Biochemist: The target is the Phage-Barnase-EndoU-ColicinE5/D-RelE like nuclease 3 domain-containing protein from Candidatus Gottesmanbacteria, or possibly one domain of it.

Target sequence: MILKVDDYQKIPVILSKNTWYKKLLDPIFGHPEVKPFLPEIKETIINPQYIFRSIRDPRSKLFITVIKTEKFASYFLVVVIKYVKDDDSTTGYISTVMINRKLPKYSTKLWERKILT

Starting nanobody binder, numbered sequentially along the chain: QVQLVESGGGLVQAGGSLRLSCAASGATSNINKMTWFRQAPGKEREFVAAVGLPIGYTTYLPSVKGRFTISRDNAKNTVYLQMSSLKPEDTAVYYCGGYEISSADFLDGRYYWGQGTQVTVSS

Predicted starting complex, target first:
Amino acid sequence: MILKVDDYQKIPVILSKNTWYKKLLDPIFGHPEVKPFLPEIKETIINPQYIFRSIRDPRSKLFITVIKTEKFASYFLVVVIKYVKDDDSTTGYISTVMINRKLPKYSTKLWERKILT
Amino acid sequence: QVQLVESGGGLVQAGGSLRLSCAASGATSNINKMTWFRQAPGKEREFVAAVGLPIGYTTYLPSVKGRFTISRDNAKNTVYLQMSSLKPEDTAVYYCGGYEISSADFLDGRYYWGQGTQVTVSS
């Protein structure tokens, strides 16, 4: 297990070793550029700036924050979480993570954090 | 809907250099990774290098690291593979790939492939 944290609504979210090493860090189909951003992935789950619903999978949500570094302009860190219901509980599983310049174009925005301070 | 065209292949002596180019055209705004693969006769296609967008993160096959450099010209939608210190075992057809992520929700992607360019390294 790479990461387990409660999301902003206290639902546990898991990033497995298999997803991290075999999917996300895969140079062909993955997003290895996210490797140095594991703390930001965790923060995005706990305190997202935006949440969008997946068009293709209604169980999946896109948790998004803005990331900034000295070497990068502002970008969106996108954490895709698939929620799975078991009889009495729900667990989120991270299915992919990426960095993008743009928010999703056609997805429904479910939530946006108010920035008041 | 994305087209990829490789160029710059040819015959070169061992120790020499070549620069491959891959020009992308069409609906390229959702391409979030550009890759180079190669395939020698009788061998499986082999990953060579990738550049992840937008931040330009690079990944290399260990045997080419330090000899090959992948780079991108953002303005031209063109990716380059600068090959130096070439060896006969680098002889292959080199393919450019572009990985498009879904604009709808970012869940899936698909590769577009070029037709390939031949690189031959003679001893």

Structural biologist: Every structure here, and every gain, loss or tie, is a computational estimate rather than a measurement.

Biochemist: Is binding to the target diminished in the Y99D+L107G variant?

Structural biologist: Yes, the predicted loss is large. In the binder's CDR3, Tyr99 rests against target Phe29, while Leu107 only grazes the area around target Arg56 and Val80. The variant has no reliable placement, so its contacts are unknown. Trading an aromatic ring for a charge may hurt, as may loosening the loop with glycine.

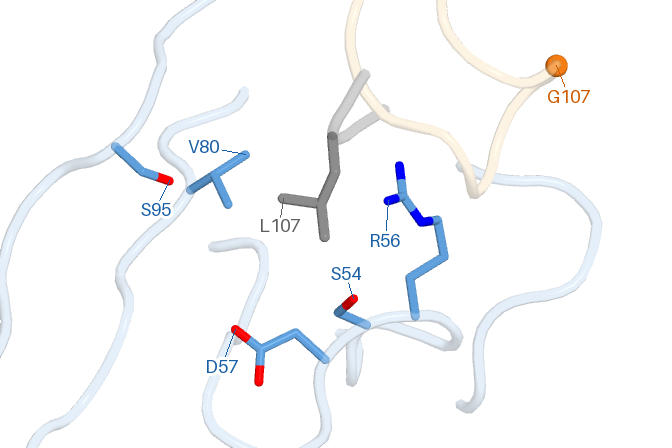
L107G, overlaid on the earlier pose near target Ser54, Arg56 and Val80, with the old side chain gray, the new orange and target residues blue. In every panel, a dashed line is a polar contact in that particular model; the text follows the consensus of the predictions, so the two can differ.

Biochemist: Is S103T+F106V worth making?

Structural biologist: Probably not; binding is predicted to fall. In CDR3, Thr103 preserves the serine's backbone hydrogen bond to target Lys105. But Phe106 spans target Leu62, Val78, Met98 and Pro104, and valine reaches only Leu62 and Met98, suggesting it underfills this hydrophobic patch. Binder Asn32 also loses its hydrogen bond to target His31.

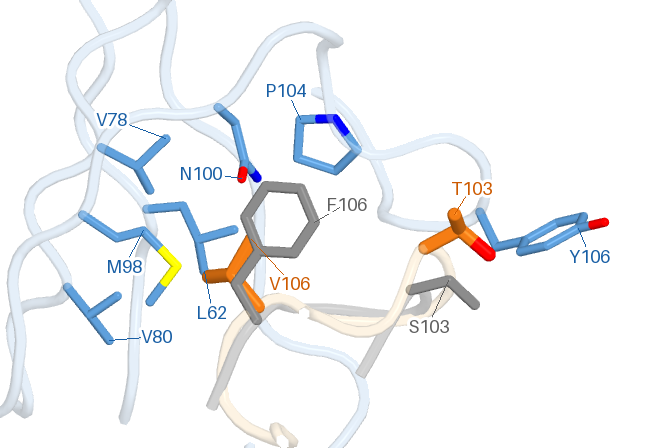
S103T+F106V, with target Leu62, Val78, Met98 and Pro104.

Biochemist: What's the verdict on L107D+D108E?

Structural biologist: Neutral, by prediction. Asp107 makes only glancing contact, as the leucine does, and Glu108 retains the salt bridge to target Arg56. Binder Ser103 loses its backbone bond to target Lys105 without evident cost. The starting sequence remains the working design.

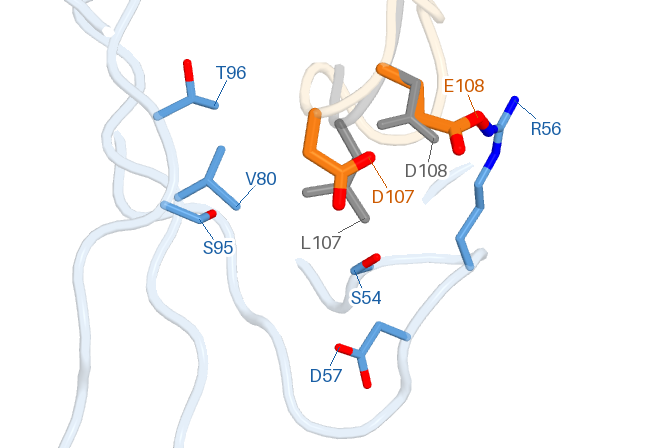
L107D+D108E, near target Arg56, Val80 and Thr96.

Biochemist: Would K33M+D105Y outcompete the working design for the target?

Structural biologist: No, it is expected to lose badly. Lys33 in CDR1 hydrogen-bonds to the backbone of target Pro27, Ile28 and Gly30, which methionine's side chain cannot do. Asp105 in CDR3 bonds to target Ser54 and the backbone of Ile55 and Arg56. Losing either polar anchor could explain it, but the variant's pose is too uncertain to tell.

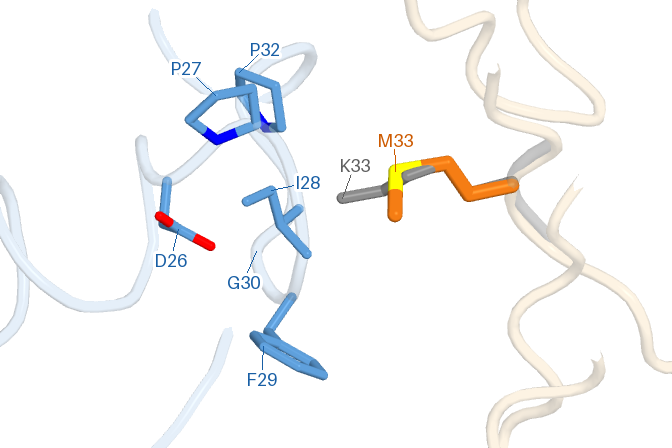
K33M, overlaid on the earlier pose beside target Pro27, Ile28 and Gly30.

Biochemist: Would you keep Y99R+A104V or drop it?

Structural biologist: Drop it; modelled binding suffers severely. Arg99 gives up the ring contact with target Phe29 for hydrogen bonds to His31 and the backbone of Phe29 and Gly30. Val104 meets target Ile55 and Tyr106 but lacks the alanine's backbone bond to Ser107. Binder Lys33 and Thr59 also stop nestling against target Pro27. The new contacts apparently cannot replace the old fit.

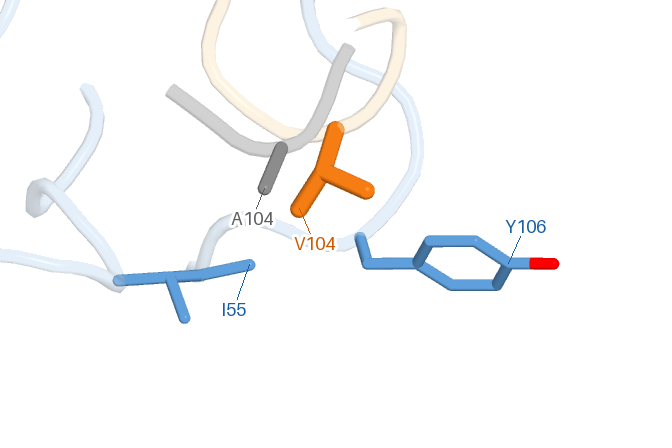
A104V, beside target Ile55 and Tyr106.

Biochemist: Does S29D+P54I undermine what the working design already does well?

Structural biologist: No, it builds on it, with stronger predicted binding, and becomes the working design. In CDR2, Ile54 keeps the proline's contacts with target Tyr75, Ile99 and Arg101 and adds a backbone hydrogen bond to Tyr75. In CDR1, Asp29 skims target Lys102, where serine has no lasting contact. Binder Leu53 gains a backbone bond to target Arg101, and binder Ile101 meets target His31. Replacing proline frees a backbone amide, which may help, though neither mutation is tested alone.

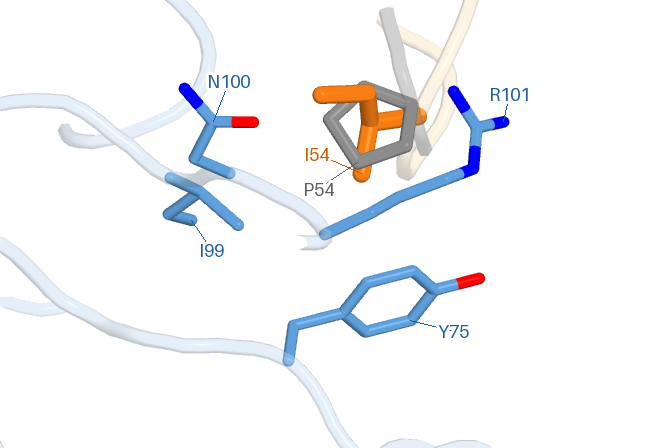
P54I, with target Tyr75, Ile99, Asn100 and Arg101.

Biochemist: Does D105I+F106S weaken binding?

Structural biologist: Yes, the prediction is weaker. Ile105 touches target Leu62 but forfeits the aspartate's hydrogen bonds along target Ser54 to Arg56. Ser106 abandons the phenylalanine's hydrophobic patch and merely brushes target Arg56. A polar site gets a greasy residue and a greasy site a polar one, so both probably contribute.

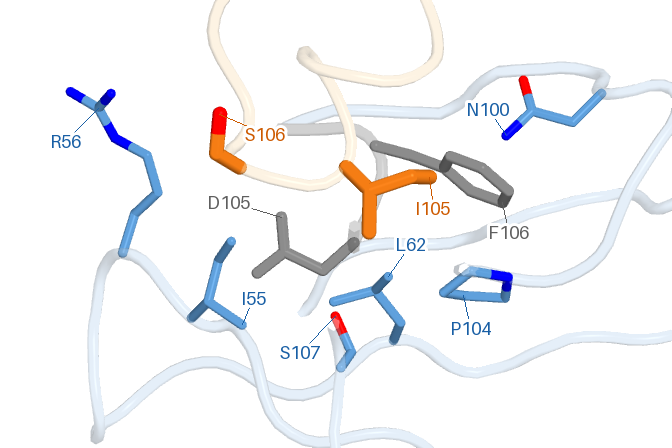
D105I+F106S, with the old binder overlaid on the new pose, near target Ile55, Arg56, Leu62 and Pro104.

Biochemist: I'm thinking about L107V+D108Y. Worth it?

Structural biologist: Not for binding; no real change is expected, so the working design stands. Val107 loses the leucine's contact with target Val80. Tyr108 lies against target Arg56 but cannot form the aspartate's salt bridge. That bridge therefore looks dispensable, unless the ring makes up for it.

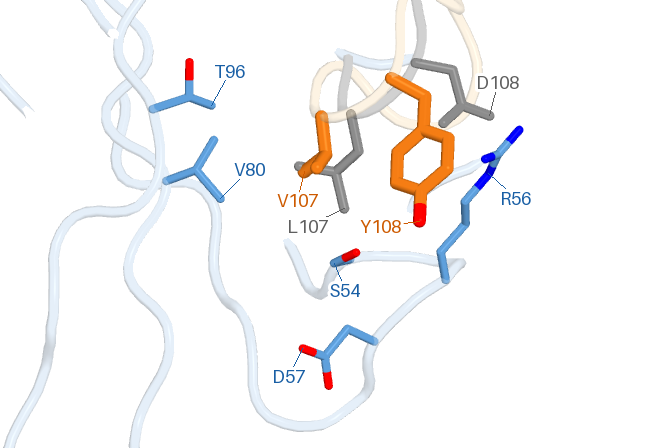
L107V+D108Y, near target Arg56 and Val80.

Biochemist: Your verdict on T59F+S103T?

Structural biologist: Neutral in the calculations, so neither is adopted. Phe59 in CDR2 leans on target Pro27 just as threonine does, and Thr103 keeps the backbone bond to target Lys105. This tolerance of S103T points to F106V as the likelier cause of the loss when those two are paired.

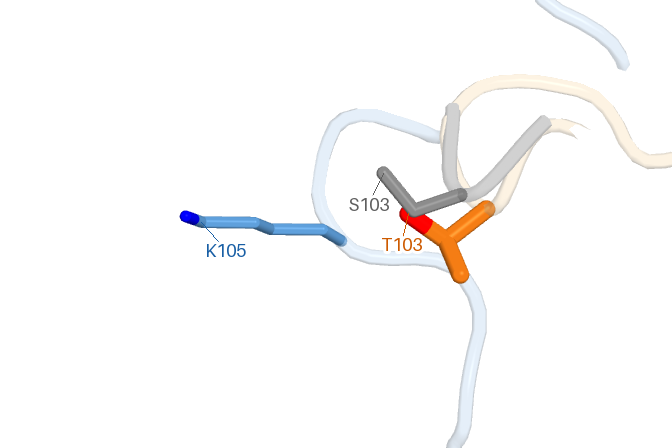
S103T, beside target Lys105.

Biochemist: Would S102E+D108G beat the working design?

Structural biologist: Plausibly not; they are predicted to be evenly matched, and we stay put. Gly108 loses the salt bridge to target Arg56, while Glu102 forms one from a CDR3 position where serine makes no persistent contact. The charge pairing moves, perhaps with gain and loss cancelling.

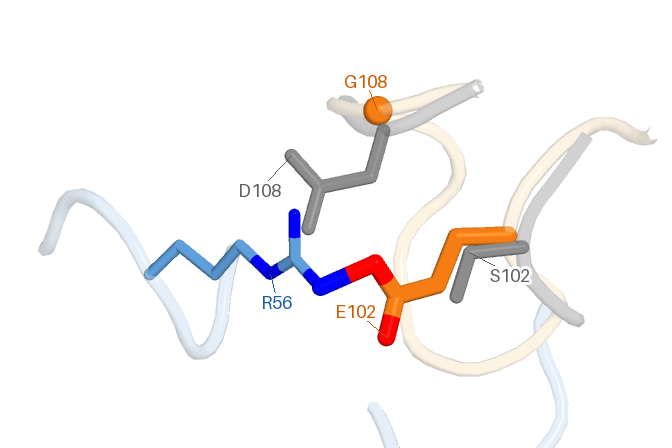
S102E+D108G, around target Arg56.

Biochemist: Keep or drop Y57G+I101Q?

Structural biologist: Drop it; computed binding falls steeply. Tyr57 in CDR2 covers target Pro32 and Glu33, and glycine leaves nothing to do that. In CDR3, Gln101 touches target Met98, whereas isoleucine touches His31. Binder Tyr99 also comes away from target Phe29, so the damage seems to spread beyond the mutated sites.

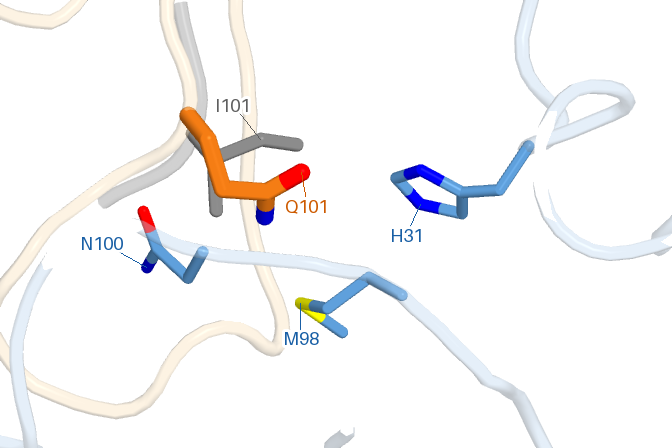
I101Q, with target His31, Met98 and Asn100.

Biochemist: Does G52A+G109S undercut the working design's strengths?

Structural biologist: No, binding is predicted to improve, and both mutations carry forward. Ala52 in CDR2 puts a methyl group against target Glu33, where glycine has no regular contact. CDR3 position 109 stays off the target either way. Binder Asn32 and Ala104 gain hydrogen bonds to the backbone of target Ile99 and Tyr106 respectively, though binder Leu53 loses its bond to Arg101. Filling a small gap could help, as could stiffer loops with fewer glycines.

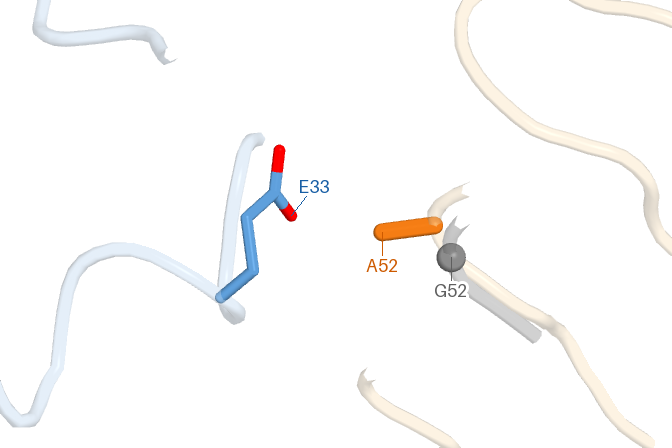
G52A, beside target Glu33.

Biochemist: Is binding diminished with D105W+Y111W?

Structural biologist: Yes, drastically so in the prediction. Trp105 hardly reaches target Ile55 and Arg56, and the aspartate's hydrogen bonds vanish. At the end of CDR3, Trp111 keeps the tyrosine's contact with target Phe29 but loses both its packing and its hydrogen bond with Ile28. Binder Tyr99 lets go of Phe29 too. Extra bulk seems a poor substitute for well-placed polar groups.

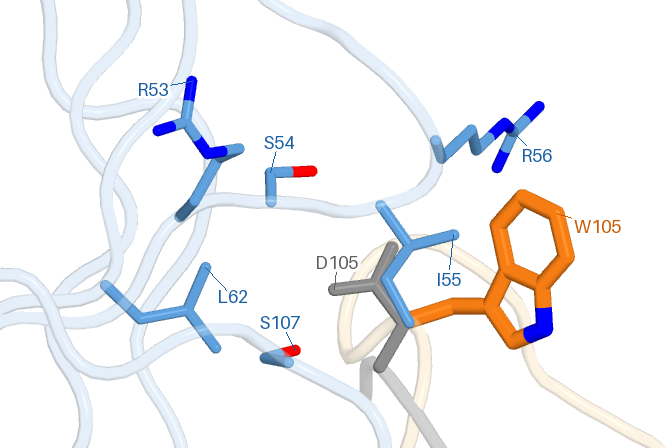
D105W, near target Ser54, Ile55 and Arg56.

Biochemist: Would I54V+Y111F be worthwhile?

Structural biologist: Probably not; a drop in binding is expected. Val54 retains the isoleucine's neighbours and shows a backbone bond to target Tyr75. Phe111 still meets target Phe29 but no longer packs against Ile28 or bonds to its backbone, and binder Tyr99 loses its bond to the Phe29 backbone. I suspect the missing hydroxyl, although the smaller valine may contribute.

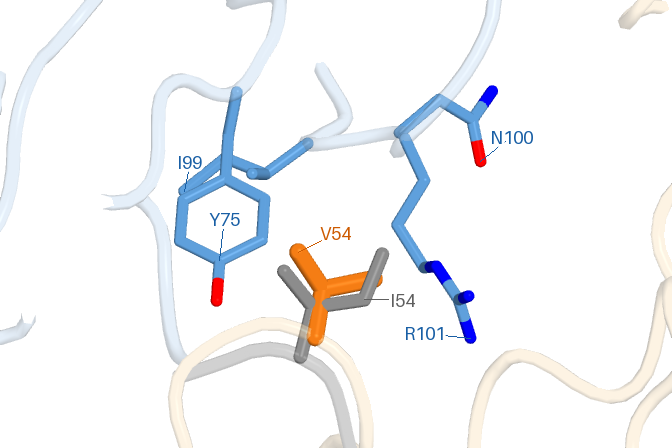
I54V, with target Tyr75, Ile99, Asn100 and Arg101.

Biochemist: And the verdict on Y99N+D105R?

Structural biologist: Highly detrimental, as modelled. Asn99 loses the tyrosine's hold on target Phe29. Arg105 replaces the aspartate's hydrogen bonds with a positive charge close to target Arg56, where repulsion is likely. Binder Asn32, Thr59 and Ser103 lose contacts as well.

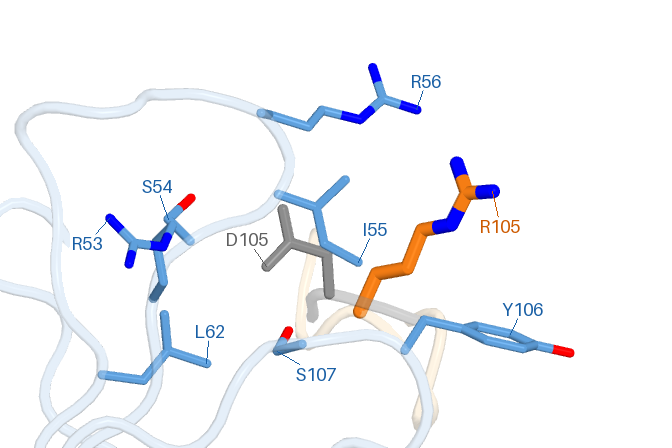
D105R, near target Ser54, Ile55 and Arg56.

Biochemist: Could F106R+D108F outcompete the working design?

Structural biologist: No, it is predicted to trail far behind. Arg106 leaves the patch around target Leu62, Val78 and Met98, and the binder shifts position. Residue 108 has only marginal contact with target Arg56 before and after. Since 108 tolerates other replacements, including an aromatic one, swapping the hydrophobic Phe106 for a charge is the likelier problem.

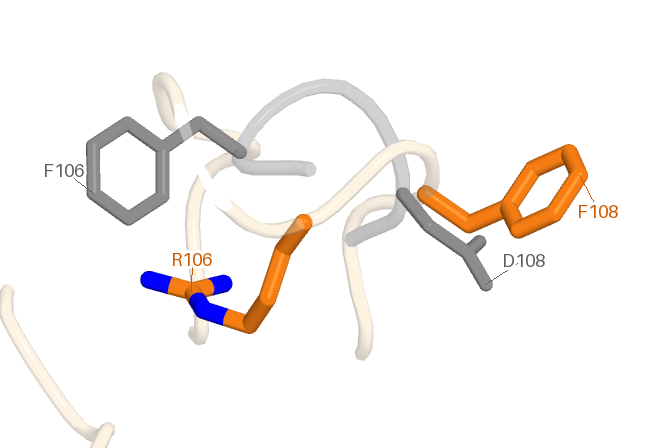
F106R+D108F, with the old binder overlaid on the new pose and no target residue close enough to draw.

Biochemist: Would you keep Y99Q+A104F?

Structural biologist: I'd drop it; predicted binding is much poorer. Gln99 only skirts target Phe29, Gly30 and His31, without the tyrosine's packing or hydrogen bond. Phe104 contacts target Ile55 and Tyr106 but lacks the alanine's backbone bonds to Tyr106 and Ser107. Bulk at 104 may displace the loop, but both larger residues tried there come with the loss of Tyr99, so the effects are entangled.

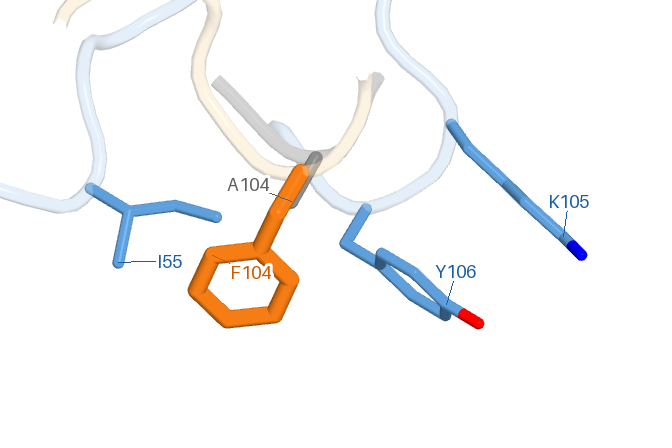
A104F, with target Ile55, Lys105 and Tyr106.

Biochemist: Does I54V+I55W undermine the working design?

Structural biologist: Yes, computed binding declines. Val54 bonds to target Tyr75 through its backbone but loses the isoleucine's contacts with Asn100 and Arg101. Binder Ile55 sits among target Glu33, Phe37, Tyr75 and Ile99; tryptophan adds Pro36 and a bond to the Glu33 backbone, but loses Ile99. Binder Ala104 also loses its bond to target Tyr106. The large ring may fit poorly, yet both Val54 variants fare worse, so valine could be responsible.

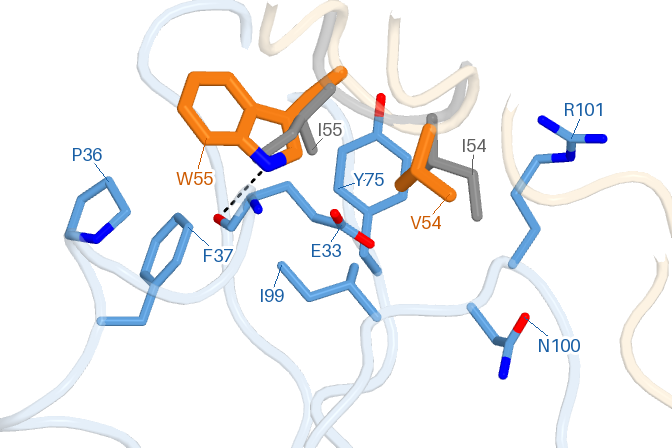
I54V+I55W, with target Glu33, Pro36, Phe37, Tyr75 and Ile99.

Biochemist: Which design is best overall?

Structural biologist: The one carrying S29D+G52A+P54I+G109S. It is predicted to bind far better than the start, with a confidently modelled interface.

Its sequence is: QVQLVESGGGLVQAGGSLRLSCAASGATDNINKMTWFRQAPGKEREFVAAVALIIGYTTYLPSVKGRFTISRDNAKNTVYLQMSSLKPEDTAVYYCGGYEISSADFLDSRYYWGQGTQVTVSS

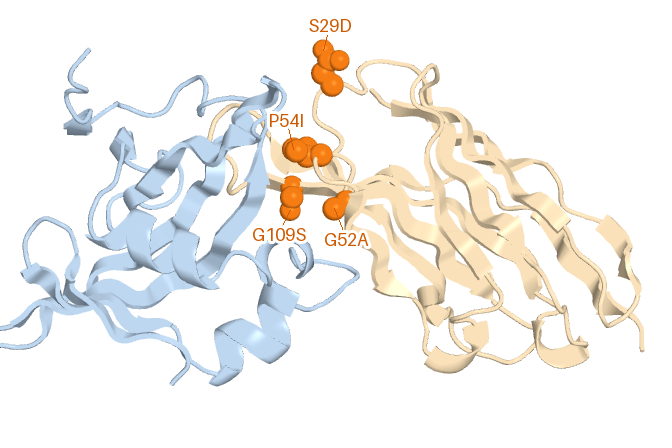
The whole final complex, with the target pale blue, the binder pale orange and side chains that differ from the start as orange spheres.

Biochemist: So what does this target want from a binder?

Structural biologist: The predictions favor hydrophobic packing secured by hydrogen bonds to the target's backbone. The target loop from Pro27 to Gly30 takes a donor at binder Lys33, framework rings at Phe37 and Phe47, and tyrosines at 99 and 111, which offer both a ring and a hydroxyl. Around target Glu33, Tyr75 and Ile99, CDR2 does best with a small Ala52, aliphatic Ile54 and Ile55, and aromatic Tyr57.

In CDR3, the models favor a compact acid, Asp105, against target Ser54 to Arg56, and a large hydrophobe, Phe106, against target Leu62, Val78 and Met98. Binder Ser103 and Ala104 supply backbone bonds alongside. Binder positions 59, 102, 107 and 108 look more forgiving, and 103 accepts threonine.

The predictions argue against replacing binder Tyr99 or Tyr111, putting bulk or positive charge at 105, and shrinking or charging 106. Because the mutations come in pairs, each of these single-position preferences remains an inference.